# Nanobody mutations against an Acinetobacter surface-adhesin E family protein

Target, a surface-adhesin E family protein from Acinetobacter: MNFKNVLILSICGLISTNSFSESNWELIGKNEVGVYYEIKPDSISSINQSYPRATHKAWIKSVVVEDKIQDGLAVGDYNLSLMYFDCENNTLGVKSSTNYVKQKNGTVKNILLTSYLSSMFDVIPGSIGNVVYDRVCN

Starting nanobody (both chains numbered sequentially): QVQLVESGGGLVQAGGSLRLSCAASGSFSDLDIVGWYRQAPGKERELVAAINLPDNKKYYADSVKGRFTISRDNAKNTVYLQMNSLKPEDTAVYYCAAEGRYILFIYWGQGTQVTVSS

Co-folded model of the target and the binder:
Amino acid sequence: MNFKNVLILSICGLISTNSFSESNWELIGKNEVGVYYEIKPDSISSINQSYPRATHKAWIKSVVVEDKIQDGLAVGDYNLSLMYFDCENNTLGVKSSTNYVKQKNGTVKNILLTSYLSSMFDVIPGSIGNVVYDRVCN
Amino acid sequence: QVQLVESGGGLVQAGGSLRLSCAASGSFSDLDIVGWYRQAPGKERELVAAINLPDNKKYYADSVKGRFTISRDNAKNTVYLQMNSLKPEDTAVYYCAAEGRYILFIYWGQGTQVTVSS
């Protein structure tokens, strides 16, 4: 709420709500080779999947922000992963994952890594997966 | 794309030792964490130990602390699990798993059987 209502029949309530809708990704971690990990908070949702068991899903973005990697990814390239979580059993898995790689002509190439969930597994303490799991489940 | 191959499993008497190896076909520079998981018949797959490759920090499940040691050899792109004072409840298929350095993608080996007889 702002005080535009006081002076301001003319301000028409636009500023605060637009700022909220523009923030789609939340930084949750960085590794030492220059990758930032972000979660899309409005993508965190409950699911009811029995096999393999999962209780939640969320979109995770990994962005190369420093050029310290020798795998052919450059600054600004990123990955989008749809991750599944079992918040009751401390497990997670990757449902789908795609790399987005900028080409010399300025277009973006999509490189699919996986499109199905093969397994759920225990979170490794101290990993980025642990950070992501805690954000989704706690 | 990384492939992981486990070796070193087998049959051992209780109190004995085994060393498992997890060899990566690619460079460790593409991996952030390597872990060992195990699955006994009728049980869920559980984390046993892990090593963070950049800083060498190690994690152990309570059931194996003091008995198991995880280590690495960068020249061979290999992670080891030294298993001492083995017990029948350590009987399982042991899987090597690794988390990629720049995406949350897990690579799995095919597993190696460890059987501890009483």

All structures and binding changes here are computed rather than measured, with each outcome reflecting how a structure prediction model scores that variant's interface.

## Round 1: I33A

Binder I33, in CDR1, rests against target loop residues I124 and S127. With alanine there, the design scores far above the start and becomes the reference.

A33 touches only I124, but new hydrogen bonds reach the target backbone: from binder D32 to I128, and from binder N52 to P125 and S127. Removing bulk probably lets these neighbors settle against the target.

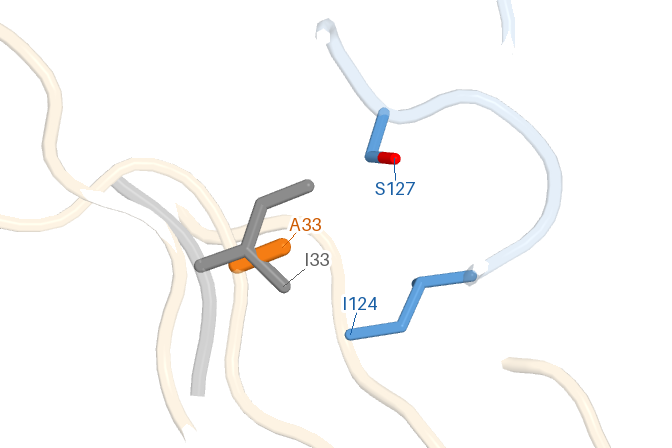
I33A beside target I124 and S127, with the old side chain gray, the new one orange and target residues blue. Dashes in these pictures mark polar contacts in a single prediction; the description keeps to bonds found in a majority of the models.

## Round 2: L104I

In CDR3, L104 lies against a hydrophobic patch of target Y37, M83, I128 and V132. The isoleucine variant scores level with the reference and is not kept.

I104 trades target V132 for I60, while binder I103 loses target L73. The patch appears to accept either aliphatic shape.

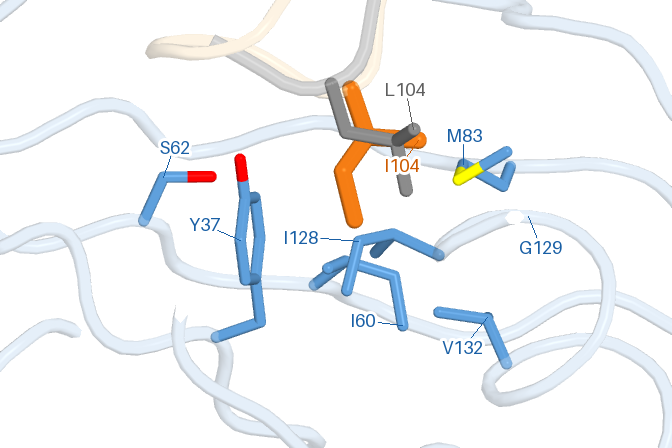
L104I among target Y37, I60, M83, I128 and V132.

## Round 3: R101K and Y102T

CDR3 residue R101 forms a salt bridge with target E32, touches V33 and makes backbone hydrogen bonds to N31 and Y37. Binder Y102 leans on target V33 and V35. The double mutant is expected to be a stronger binder and becomes the reference.

K101 retains all of arginine's contacts. T102 sits against target L73, which binder I103 no longer touches. A compact residue may fit better at 102, though neither mutation is tested alone.

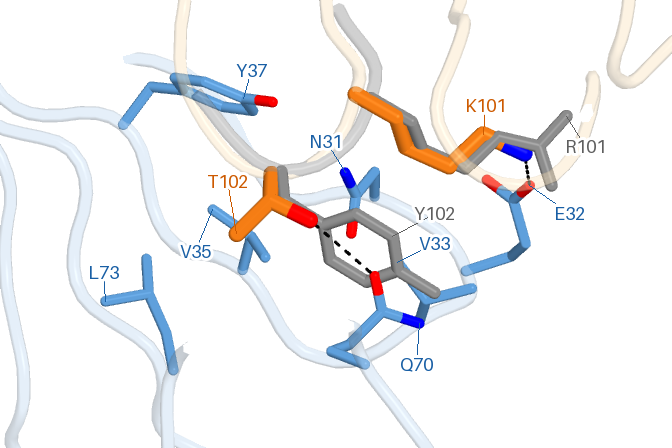
R101K and Y102T near target N31, E32, V33, V35, Y37 and L73.

## Round 4: F105L

F105, in CDR3, covers target strand residues V94, S97 and T114. Leucine leaves the score essentially unchanged, so the reference stays.

L105 contacts target V94 and L113, and binder T102 picks up target V35. This surface seems to need no aromatic ring.

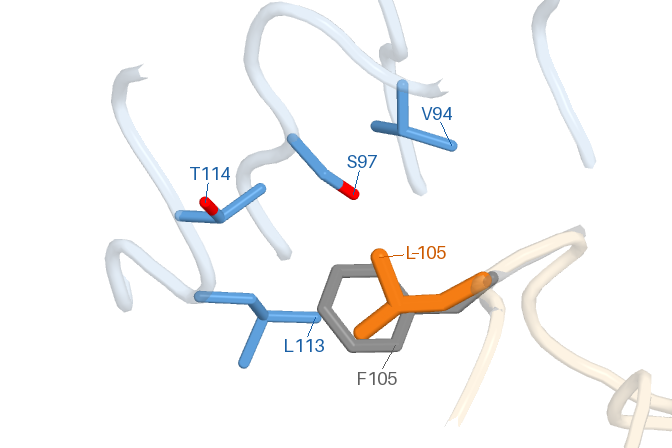
F105L facing target V94, S97, L113 and T114.

## Round 5: V34I, G35L and I103L

Binder V34 and G35, in CDR1, only graze target I124, while I103 in CDR3 contacts target N79. The triple mutant is far inferior by the score and is dropped.

The model cannot place it reliably, leaving no new contacts to interpret. A leucine replacing glycine could crowd the nanobody's own structure, but any of the three mutations may be responsible.

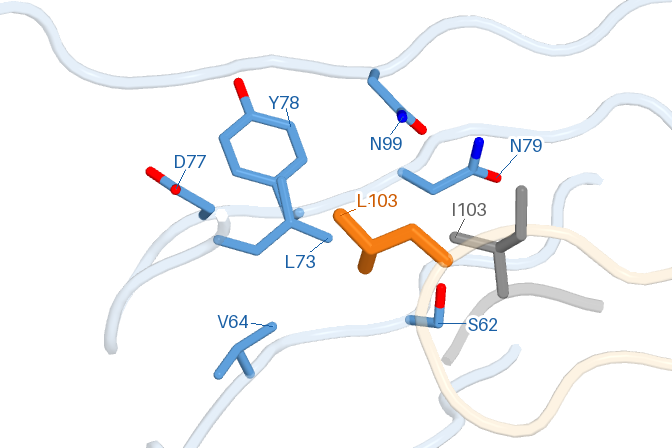
I103L with target N79 and nearby S62, V64, L73 and N99.

## Round 6: G100N

G100, in CDR3, makes only marginal contact with target Y37. The asparagine variant is expected to be a weaker binder and is set aside.

N100 is just as peripheral, so contacts do not explain the decline. The loop may rely on backbone angles that glycine adopts most easily.

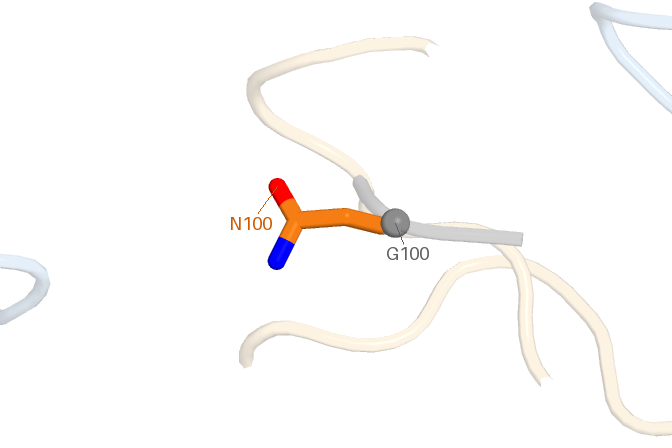
G100N, with no target residue close enough to be drawn.

## Round 7: T102L

Binder T102 rests on target L73. Leucine at this position scores below the reference, which stands.

L102 keeps L73 and adds target V35 and a backbone hydrogen bond to S62, so the contacts offer no reason for the loss. Together with the earlier replacement of tyrosine, the result suggests a preference for a small side chain.

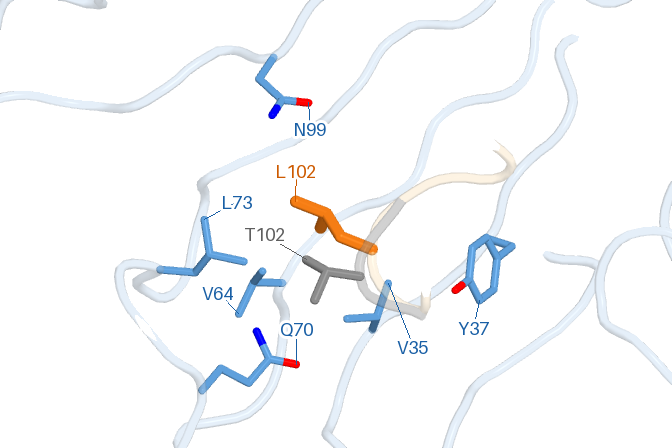
T102L near target V35, V64 and L73.

## Round 8: G100M and K101N

Binder G100 skirts target Y37, and K101 pairs with target E32 while also contacting N31, V33 and Y37. The variant is inferior by the score and is not carried forward.

M100 gains nothing, although binder T102 now reaches target D71. N101 preserves the backbone hydrogen bonds and the V33 contact but cannot form the salt bridge. The missing charge, the missing glycine or both could account for the decline.

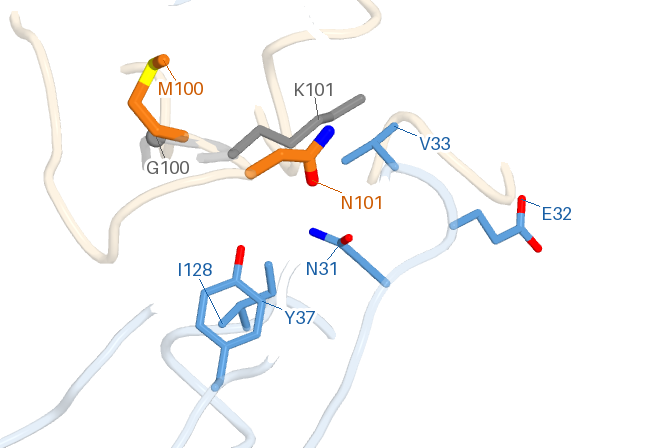
G100M and K101N near target N31, E32, V33 and Y37.

## Round 9: Y59I and G100W

Y59, in CDR2, lies against target P125, and binder G100 sits at the fringe of target Y37. This pair scores far below the reference and is discarded.

No dependable binding mode emerges. Isoleucine removes a ring suited to stacking on proline, and tryptophan puts great bulk where smaller replacements have already accompanied losses. Their effects cannot be separated.

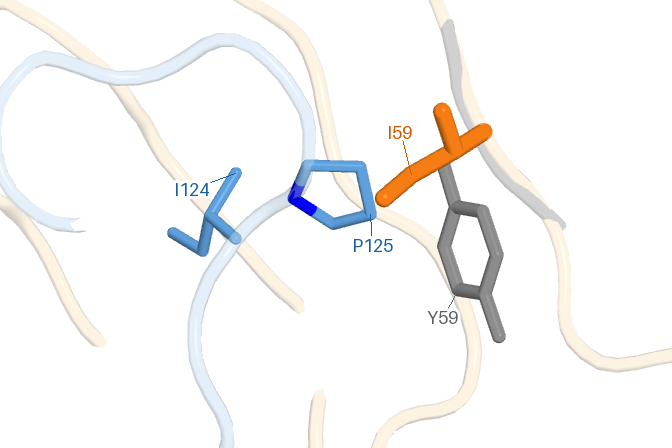
Y59I beside target I124 and P125, with the variant laid onto the earlier design's pose.

## Round 10: A33P and Y59W

Binder A33 touches target I124, and binder Y59 touches the adjacent P125. A much weaker binder is expected from these mutations, and neither is kept.

W59 still meets P125, while P33 contacts I124 and S127, as the original isoleucine did. Binder A50 loses I124, and T102 gains target V35 and D71. Proline may crowd this spot or distort CDR1, but the larger ring at 59 could also be the cause.

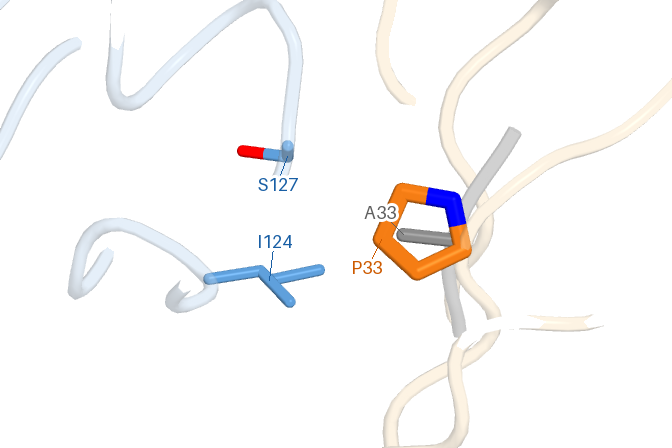
A33P next to target I124 and S127.

## Round 11: N52Q

N52, in CDR2, hydrogen-bonds to the backbone of target P125 and S127. Lengthening it to glutamine is inferior by the score, and the reference holds.

Q52 lies against target G126 without either bond, and binder A50 loses target I124. The longer side chain may leave its amide close to the loop without good partners.

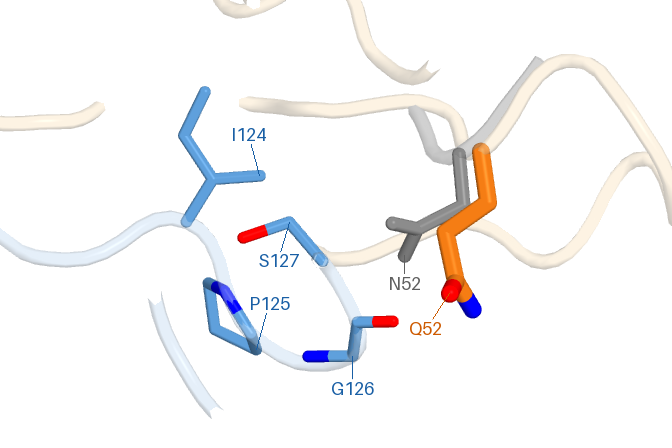
N52Q along target I124, P125, G126 and S127.

## Round 12: N52L and P54R

Binder N52 holds the backbone of target P125 and S127, and P54, also in CDR2, contacts target E32. The double mutant scores about even with the reference and is not adopted.

L52 rests on target G126 and S127, while R54 merely brushes E32 and G126, forming no salt bridge. Asparagine's hydrogen bonds therefore look replaceable here. Leucine's nonpolar contact may compensate, or arginine may offset a loss.

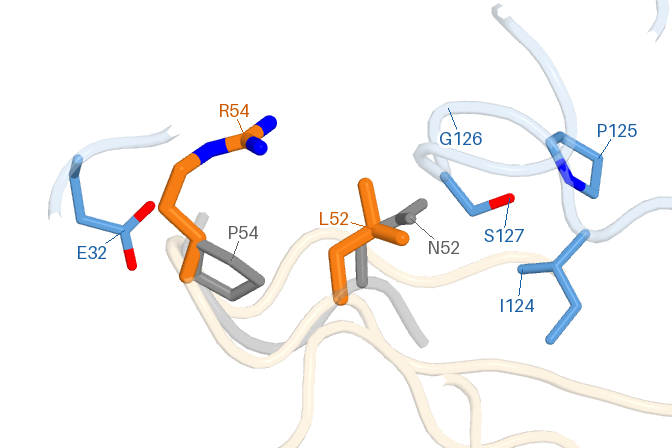
N52L and P54R near target E32, P125, G126 and S127.

## Round 13: I103P, F105L and I106Y

In CDR3, I103 contacts target N79, F105 covers V94, S97 and T114, and I106 touches F121. The combination is superior by the score and becomes the reference.

P103 adds target L113, L105 exchanges T114 for L113, and Y106 spans L92, V94 and F121. Binder E99 gains contact with target I128. Meanwhile, binder K101 loses target N31 and V33, and L104 loses V132.

Since F105L alone made no clear difference, the gain probably involves the other mutations. Proline may steady the loop, and tyrosine covers more hydrophobic surface, but neither is isolated.

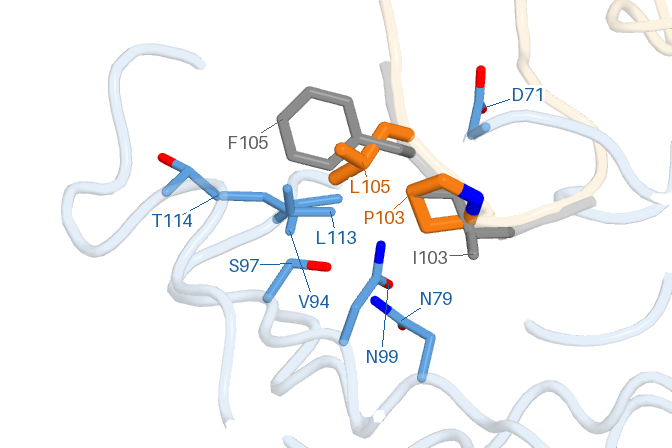
I103P and F105L near target N79, V94, S97, L113 and T114.

## Round 14: L104M and Y106F

Binder L104 sits on target M83 and I128, and Y106 on L92, V94 and F121. This variant is expected to bind more weakly and is left behind.

M104 adds target Y37 and V132, and F106 adds M83 and G93. However, binder E99 loses both its packing against I128 and its hydrogen bond to that residue's backbone, and L105 loses target S97. The extra hydrophobic contact may come at the expense of the neighbors' fit.

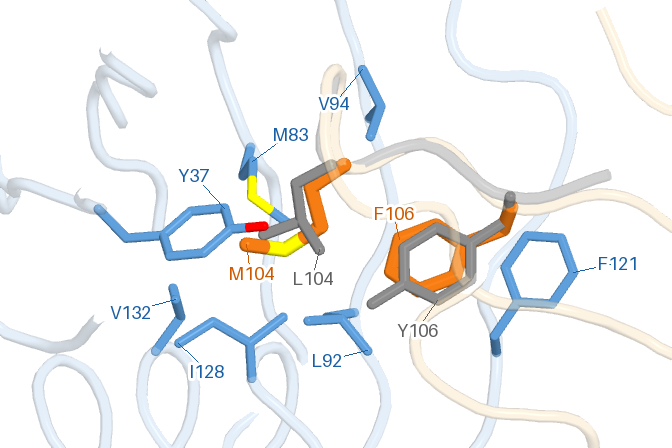
L104M and Y106F among target Y37, M83, L92, V94, F121, I128 and V132.

## Round 15: E99R

E99, in CDR3, hydrogen-bonds to target S127 and the backbone of I128 and G129, and also lies against I128. Arginine scores far below the reference and is rejected.

The predicted placement is too uncertain to read. Target I128 and G129 lie at the start of a helix, where exposed backbone NH groups typically welcome a carboxylate. A longer, positive side chain probably cannot serve as that cap.

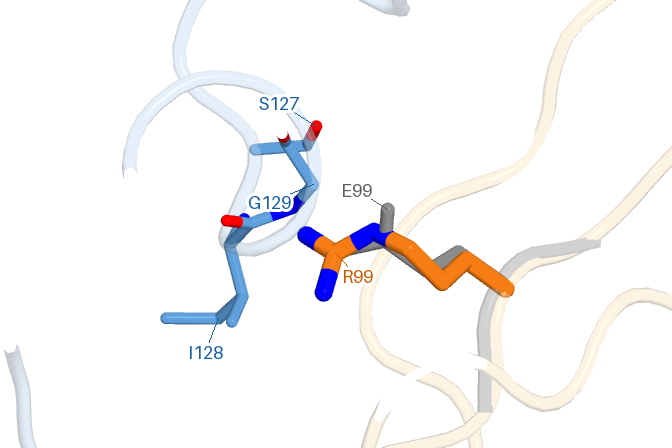
E99R beside target S127, I128 and G129, with the variant laid onto the earlier design's pose.

## The final design and what the target favors

The best design comes from round 13 and carries I33A, R101K, Y102T, I103P, F105L and I106Y. It scores far above the start, with a confidently predicted interface.

Final sequence: QVQLVESGGGLVQAGGSLRLSCAASGSFSDLDAVGWYRQAPGKERELVAAINLPDNKKYYADSVKGRFTISRDNAKNTVYLQMNSLKPEDTAVYYCAAEGKTPLLYYWGQGTQVTVSS

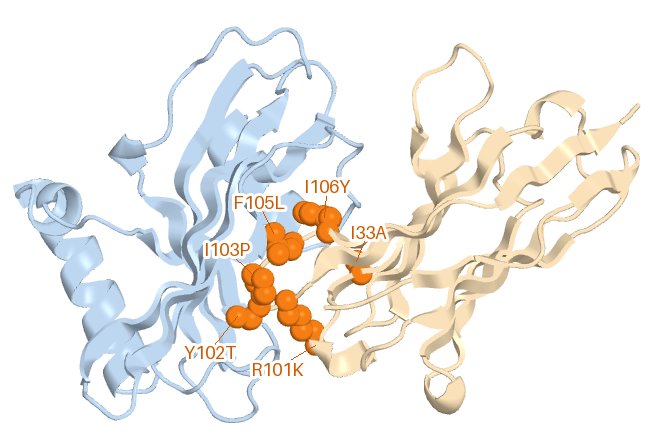
The final complex, with the target pale blue, the binder pale orange and side chains that differ from the start as orange spheres.

The predictions favor a close fit along target F121 to G129. That means a small alanine at binder 33 and glutamate at 99 to meet the helix backbone. Asparagine at 52 suits the loop, though leucine is tolerated alongside P54R. Binder Y59 rests on target P125, and framework residues Y37, L47 and W108 cover target F121, D122 and I124, although those three are never varied.

Across the target's strands, the predictions favor a largely hydrophobic CDR3: proline at 103, leucine or isoleucine at 104, leucine or phenylalanine at 105, and tyrosine at 106. The support for P103 and Y106 comes only from combined mutations. Before them sit glycine at 100, a positive residue at 101 facing target E32, and a compact threonine at 102.

The predictions disfavor isoleucine at 33, arginine at 99, glutamine at 52, leucine at 102 and every tested replacement of G100. Changes at 34, 35 and 59 appear only in combinations that score far lower, so they warrant caution. Added contacts alone are a poor guide, since several variants touch more of this target yet are expected to bind more weakly.